# Reshaping a Minibinder Surface Against the Regulator CytR

## The target and its site

The target is CytR, a bacterial transcriptional regulator of the LacI family that represses genes for nucleoside uptake and use. The sequence modelled here may be only one domain of it.

Target sequence: MHRKLELPTVHIDNLTAAFDAVNYLYEQGHNRIGCIAGPEEMPLCHYRLQGYVQALRRCGIMVDPQYIARGDFTFEAGSKAMQQLLDLPQPPTAVFCHSDVMALGALSQAKRQGLKVPEDLSIIGFDNIDLTQFCDPPLTTIAQPRYEIGREAMLLLLDQMQGQHVGSGSRLMDCELIIRGSTRALP

The site has three parts. A helix running from Arg146 to Gln162 offers a largely greasy face, with Ile149, Ala153, Met154, Leu157 and Met161, along with the charged Arg146 and Arg151. Beside it lies a strand, Pro8 to His11, whose backbone can pair with a strand from a partner. Loops complete the surface, notably Glu41 to Leu44 and the stretch around Lys4.

The binder is an 86-residue minibinder that meets this site with a sheet and one long helix.

Starting binder sequence: MRRRRRRTLRAAVRVEVDDHVLLVALYEDDGGEYEFEVFDVGRSPAGRVEVTFGDLSPDASDRTIERYVRFFAEIQAEVLRAFRRR

Computed backbone of the complex, before any changes:
Amino acid sequence: MHRKLELPTVHIDNLTAAFDAVNYLYEQGHNRIGCIAGPEEMPLCHYRLQGYVQALRRCGIMVDPQYIARGDFTFEAGSKAMQQLLDLPQPPTAVFCHSDVMALGALSQAKRQGLKVPEDLSIIGFDNIDLTQFCDPPLTTIAQPRYEIGREAMLLLLDQMQGQHVGSGSRLMDCELIIRGSTRALP
Amino acid sequence: MRRRRRRTLRAAVRVEVDDHVLLVALYEDDGGEYEFEVFDVGRSPAGRVEVTFGDLSPDASDRTIERYVRFFAEIQAEVLRAFRRR
């Protein structure tokens, strides 16, 4: 019986990736930055939320719980979460989403409420799924290094197959922010 | 040995490279995260590495799951061929 802590693991640095995305929005001039977070029970969502919180704190922005909405990684949840944020008395000017699917739902909702992206609202997703190149506008998102994840995993497996001891720690892979058309600098 | 009920097998693919047969299996765990296990079936000491992808939603479609398993398996085959080891 294998447990996560008993095996070597390869995964992305969710905290740093989220931190960098939110910091990018701050550098673009946004001071009211929302978050559409995934489920509380998912460890990756915990770290992505920590990255959001830490980036805001570093930028001197008070974390307001009203600016954090939750979804379940579905398009519909992203749409509903965005409605919640846009209905606030002072809506965010930029929103960081824990997934592209939720970001696409958020984009759809913003359009239904008469907003233009990126002119009225900036949106960042996470994953860099293929649809993000083809949506309107194309979505700024965080790319997971899928090839390098697979390569690192196989290199560890080859060491194991050659009888070498491979420690059971996490190997964290860096992500890349892919800037497309869903974000803009504020004047 | 049966796997604990903390994760569910979603897909598995066999990849043959030279005289190795790799099994690439994708599981969904209790938290909705996806994990891969890769190991050489029946020819060498078992090795296992977990890979967590964070870009699959909970309950991703079977088509999406199969595409990711094949993508990951092809990377494994590529790396093994490059090392030319057994």

In the starting model, binder strand 4 (Val49 to Phe53) pairs with the target strand, while the binder helix lies against the target helix. Structures and outcomes alike are computed: a structure prediction model judges each swap, and no assay has tested any of them. Each round alters the incumbent, the best design so far.

## 1. Phe71Asp

Once Phe71Asp is made, the binder is predicted to grip the target about as tightly as the incumbent does, so the starting design stays in place. Phe71, on the binder helix, rests against the target's Arg146. Asp71 makes no lasting contact there, despite carrying the charge opposite to arginine's. The likely inference is that this aromatic contact contributes little.

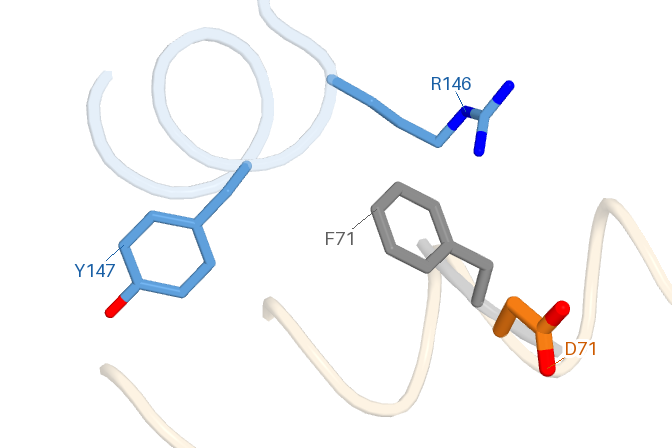
Close-up of Phe71Asp, with the old side chain in gray, the new one in orange and the target's Arg146 and Tyr147 in blue. These views use one predicted model apiece and draw its polar contacts as dashes; the text counts only contacts that most of the models share.

## 2. Glu78Arg with Leu80Ile

The predicted effect of Glu78Arg and Leu80Ile on binding is detrimental, and the incumbent is kept. Both positions lie on the binder helix. Glu78 hydrogen-bonds to the target's Tyr147 and Leu80 packs against Met154; after the swaps, neither new side chain is placed with confidence. Loss of a settled polar contact and a settled greasy one may explain the decline, but the pair cannot be separated here.

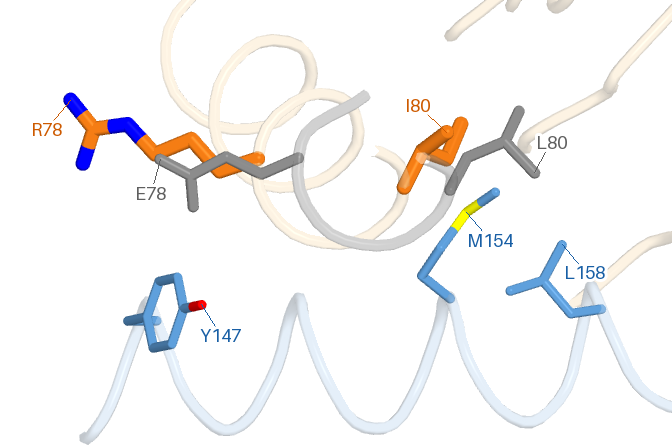
Close-up of Leu80Ile and Glu78Arg, with the target's Tyr147, Met154 and Leu158.

## 3. Gly47Asp

Following Gly47Asp, the complex with the target is predicted to be more stable, and the swap is carried forward. Gly47 sits in the loop before binder strand 4, with only slight contact to the target's Leu157 and Gln160. Asp47 packs against Gln160, and the binder's Phe83 also gains contact with Gln162. Glycine has no side chain to offer, so a small polar one probably makes better use of this polar edge.

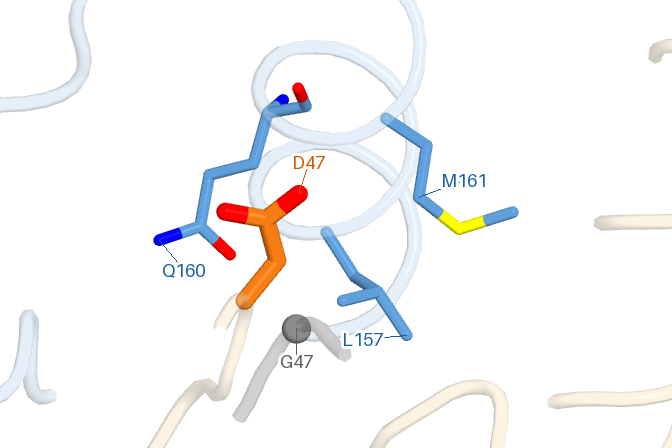
Close-up of Gly47Asp, with the target's Leu157, Gln160 and Met161.

## 4. Leu80Ala

Leu80Ala is likely a setback by the model's reckoning, and the incumbent stands. Leu80, on the binder helix, packs against the target's Met154. Ala80 still touches Met154, while the binder's Leu22 and Phe83 pick up contacts with Met161 and Leu155. Those additions do not rescue the design. Alanine's smaller greasy surface is a plausible reason.

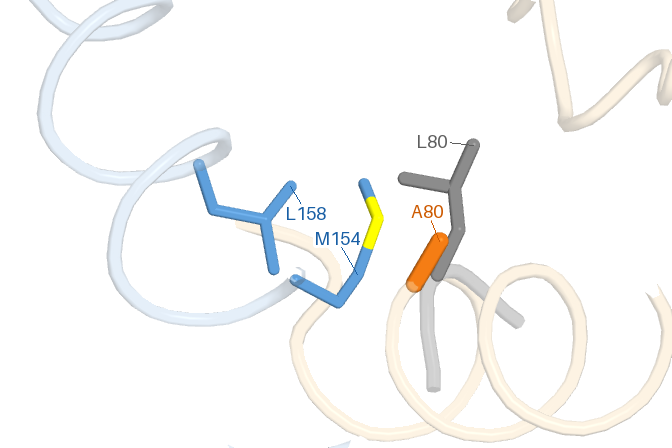
Close-up of Leu80Ala, with the target's Met154 and Leu158.

## 5. Arg2Ala with Val38Lys

Predicted binding affinity following Arg2Ala and Val38Lys turns out far lower, and both are dropped. Arg2, near the binder's start, packs on the target's Pro43; Val38, on strand 3, packs on Leu157. Neither replacement settles into a confident position. A charged lysine facing a greasy leucine is a reasonable suspect, though the round does not isolate it from the loss of Arg2.

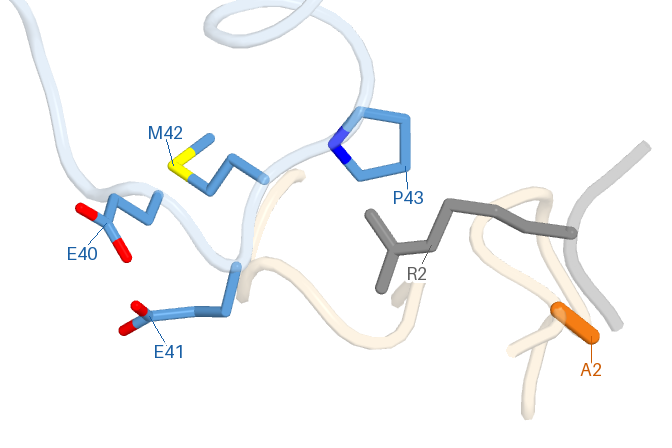
Close-up of Arg2Ala, laid onto the earlier design's pose, with the target's Glu40, Glu41, Met42 and Pro43.

## 6. Gly31Ser with Glu50His

The combined effect of Gly31Ser and Glu50His on binding is listed as favorable in the predictions, and both swaps join the incumbent. Gly31, in a binder loop, only grazes the target's Glu41 and Met42, whereas Ser31 packs against both. On strand 4, His50 keeps what Glu50 had: packing on Leu7 and Thr9, and backbone pairing with Pro8 and Val10. The fuller contact at Ser31 may help, but the two swaps are not tested apart.

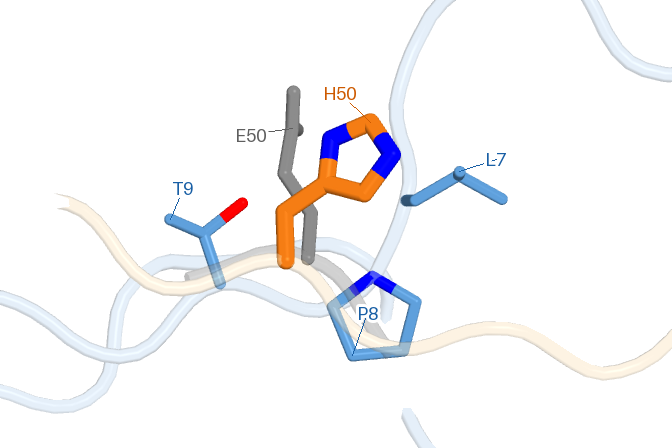
Close-up of Glu50His, with the target's Leu7, Pro8 and Thr9.

## 7. Thr52Glu

With Thr52Glu in place, the binder is expected to hold the target about as tightly as the incumbent does, so Thr52 remains. This strand 4 residue pairs through its backbone with the target's Val10, and Glu52 preserves that pairing while adding contact with Thr9. The binder's Arg43 also gains a side-chain hydrogen bond to the backbone of Met161. The contacts do not explain why these additions bring no predicted gain.

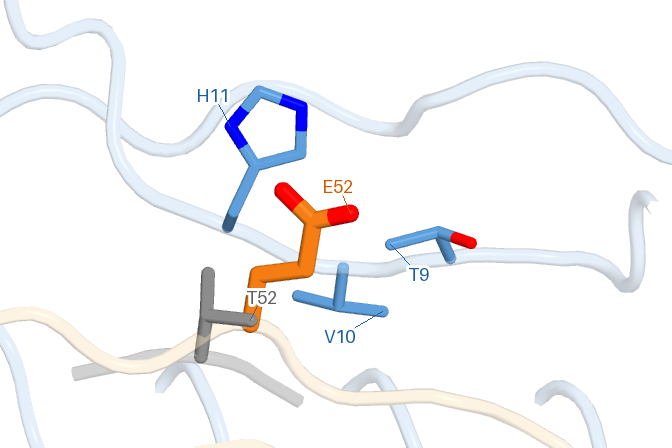
Close-up of Thr52Glu, with the target's Thr9, Val10 and His11.

## 8. Glu33Asp

The predicted effect of Glu33Asp on binding is unfavorable, and Glu33 is retained. From strand 3, Glu33 packs on the target's Met42, Pro43 and Leu44, and its side chain hydrogen-bonds to the backbone of Leu44. Asp33 keeps only the Met42 contact. Both residues are negatively charged, so aspartate's shorter side chain is the likelier cause.

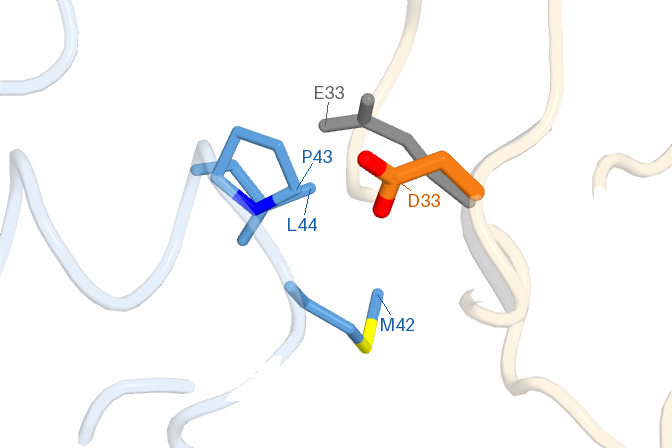
Close-up of Glu33Asp, with the target's Met42, Pro43 and Leu44.

## 9. His50Asp with Phe72Met

Following His50Asp and Phe72Met, the modelled complex is much less stable, and neither swap is kept. His50 packs on the target's Leu7 and Thr9 and pairs with Pro8 and Val10; Asp50 makes no lasting contact. On the helix, Met72 keeps Phe72's contact with Gly150 and adds Met154. The whole binder, however, settles in a different pose, so the decline cannot be pinned on either residue.

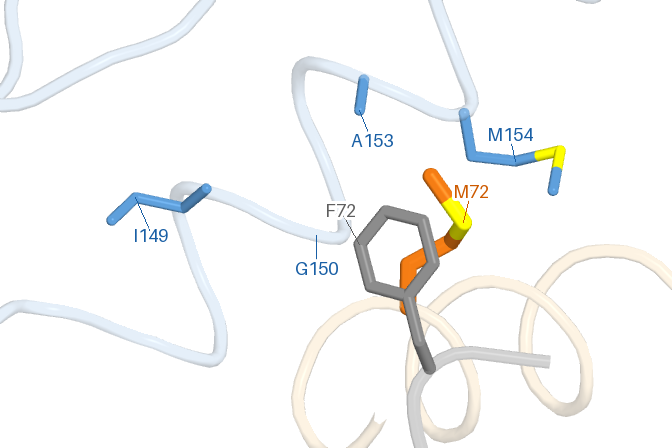
Close-up of Phe72Met, with the target's Ile149, Gly150, Ala153 and Met154.

## 10. His50Phe

His50Phe is likely a wash in the model's judgment, and His50 stays. Phe50 reproduces the listed contacts of histidine in full: packing on the target's Leu7 and Thr9, with backbone pairing to Pro8 and Val10. Both side chains are aromatic rings, which probably lets one stand in for the other beside this strand.

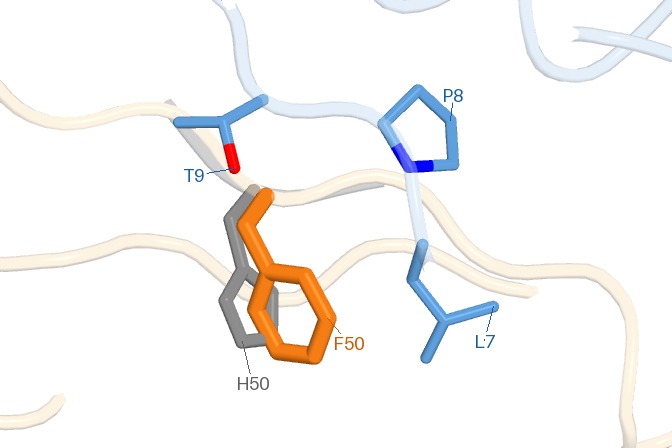
Close-up of His50Phe, with the target's Leu7, Pro8 and Thr9.

## 11. Leu22Ala

Computed binding affinity following Leu22Ala turns out far lower, and the swap is rejected. Leu22, on binder strand 2, packs against the target's Met154; Ala22 scarcely reaches it. The binder's Phe53 also loses its contact with Ile149. The likely inference is that a greasy side chain of leucine's size is needed to cover Met154 from this strand.

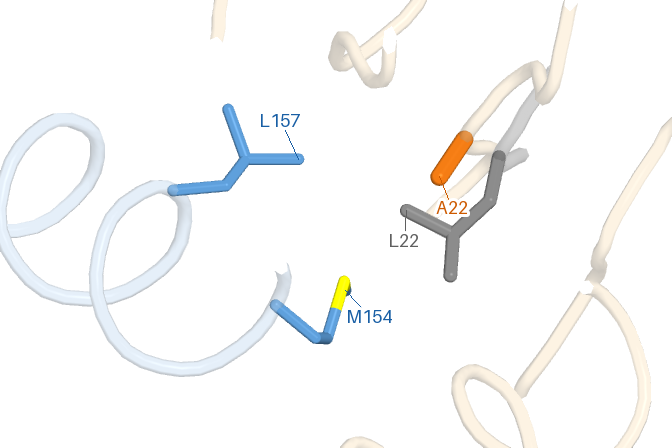
Close-up of Leu22Ala, with the target's Met154 and Leu157.

## 12. Thr52Glu with Asp59Gly

The model lists Thr52Glu together with Asp59Gly as favorable for binding, and the pair is carried forward. Glu52 retains the backbone pairing with the target's Val10, packs on Lys4 and Thr9, and forms a salt bridge with Lys4. Residue 59, in a loop, has no steady target contact before or after. Elsewhere, Pro58 gains Met42 and Tyr68 a hydrogen bond to Arg146, while Phe53 loses Ile149. Thr52Glu alone is neutral on this same incumbent, so the benefit cannot be credited to it; Asp59Gly alone is untested.

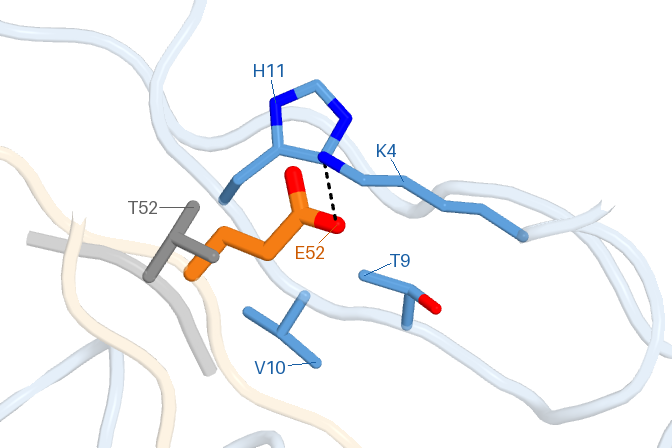
Close-up of Thr52Glu, with the target's Lys4, Thr9, Val10 and His11.

## 13. Asp55Asn with Ala82Asp

Once Asp55Asn and Ala82Asp are made, the binder is predicted to grip the target more loosely than the incumbent does, so both are discarded. Asp55, in the loop after strand 4, forms a salt bridge with the target's Arg146. Asn55 still packs on Gln144 and Arg146 but, being uncharged, cannot keep the salt bridge. That loss is a plausible cause, although Ala82Asp, which touches nothing on the target, comes along with it.

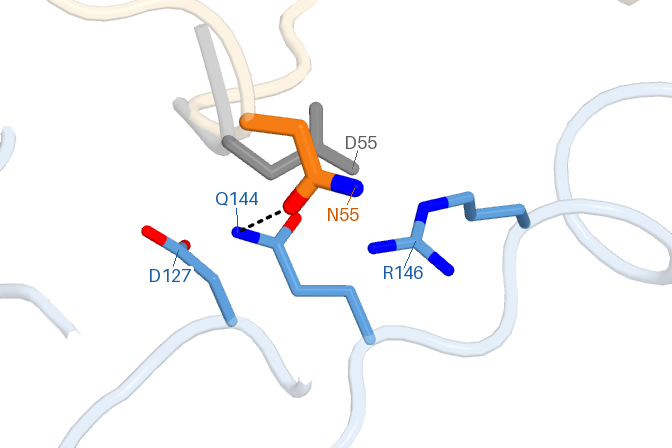
Close-up of Asp55Asn, with the target's Asp127, Gln144 and Arg146.

## 14. Glu74Ala with Arg86Glu

The predicted effect of Glu74Ala and Arg86Glu on binding is neutral, and the incumbent is unchanged. Glu74, on the helix, and Arg86, at the binder's end, have no steady target contact, and neither do their replacements. That fits the flat result, even though a few contacts elsewhere disappear, including Val51 with the target's Ile149.

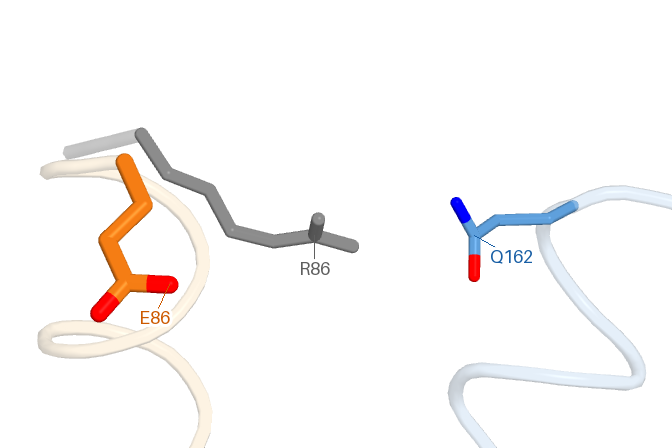
Close-up of Arg86Glu, with the target's Gln162.

## 15. Glu33Asp, on the newer incumbent

Following Glu33Asp, the complex is again predicted to be less stable, and Glu33 remains. The background now contains Glu52 and Gly59, but the local change is the same as before: Asp33 holds the target's Met42 and gives up Pro43, Leu44 and the hydrogen bond to Leu44's backbone. The repeat supports the inference that aspartate is too short here.

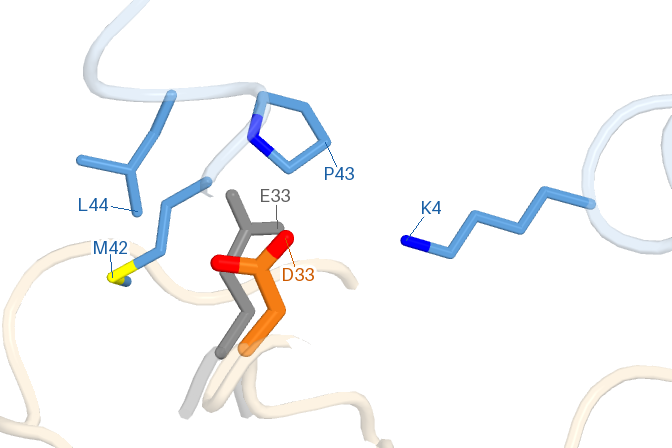
Close-up of Glu33Asp, with the target's Lys4, Met42, Pro43 and Leu44.

## 16. Val38Ile

Val38Ile is likely an improvement, according to the model, and becomes part of the incumbent. Val38, on strand 3, packs on the target's Leu157, while Ile38 makes only light contact with Ala153 and Leu157. The binder's Phe72 gains Ile149, but Arg48 loses Leu7 and Tyr68 its hydrogen bond to Arg146. Ile38 stays greasy, as the site seems to prefer, yet the contacts do not explain the gain.

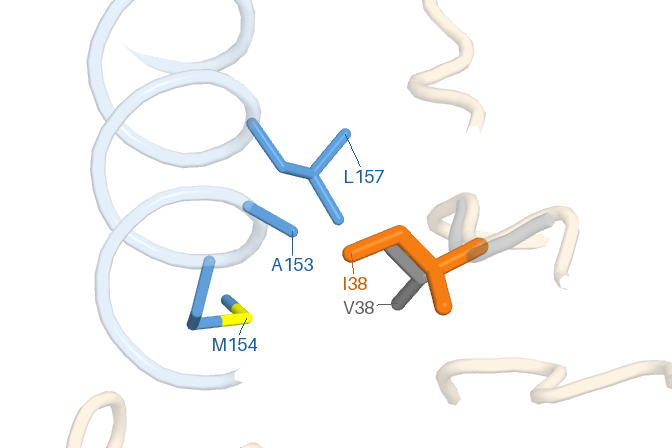
Close-up of Val38Ile, with the target's Ala153, Met154 and Leu157.

## The best design

The best design is the incumbent after Val38Ile. It carries Gly31Ser, Val38Ile, Gly47Asp, Glu50His, Thr52Glu and Asp59Gly, and is predicted to bind far more tightly than the starting design.

Final binder sequence: MRRRRRRTLRAAVRVEVDDHVLLVALYEDDSGEYEFEIFDVGRSPADRVHVEFGDLSPGASDRTIERYVRFFAEIQAEVLRAFRRR

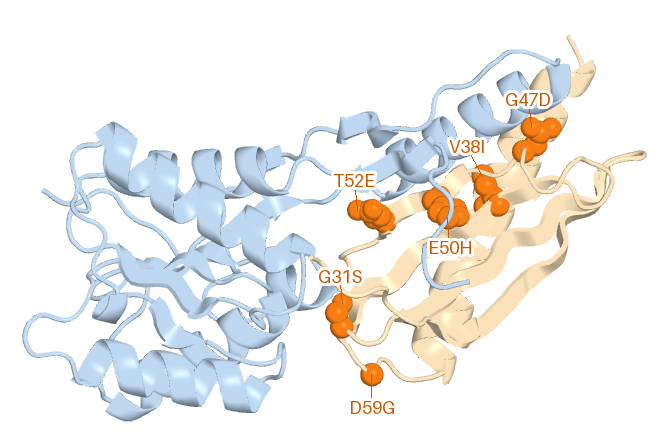
The whole final complex, with the target in pale blue, the binder in pale orange and the side chains that differ from the start as orange spheres.

## What this target wants from a binder

The predictions favor a greasy core against the target helix. Leucine suits positions 22 and 80, which both meet Met154: alanine is costly at either, and isoleucine at 80 fares poorly in company with another swap. Position 38 appears to want a branched greasy residue, isoleucine over valine; lysine belongs to a strongly unfavorable pair.

Around that core, polar side chains need the right length and charge. Glutamate at 33 reaches the Pro43 and Leu44 loop, and aspartate falls short in both backgrounds. Aspartate at 55 is best kept for its salt bridge with Arg146, with some doubt because its replacement is tested only in a pair. Aspartate at 47 is favored over glycine beside Gln160.

Along the target strand, position 50 accepts histidine or phenylalanine, while aspartate is suspect. Glutamate at 52 is favored only alongside Gly59, and serine at 31 only alongside His50, so those credits remain shared. Phe71 looks open to change, as do Glu74 and Arg86 when altered together. What to avoid is trimming the greasy contacts with Met154, placing charge against Leu157, or shortening Glu33.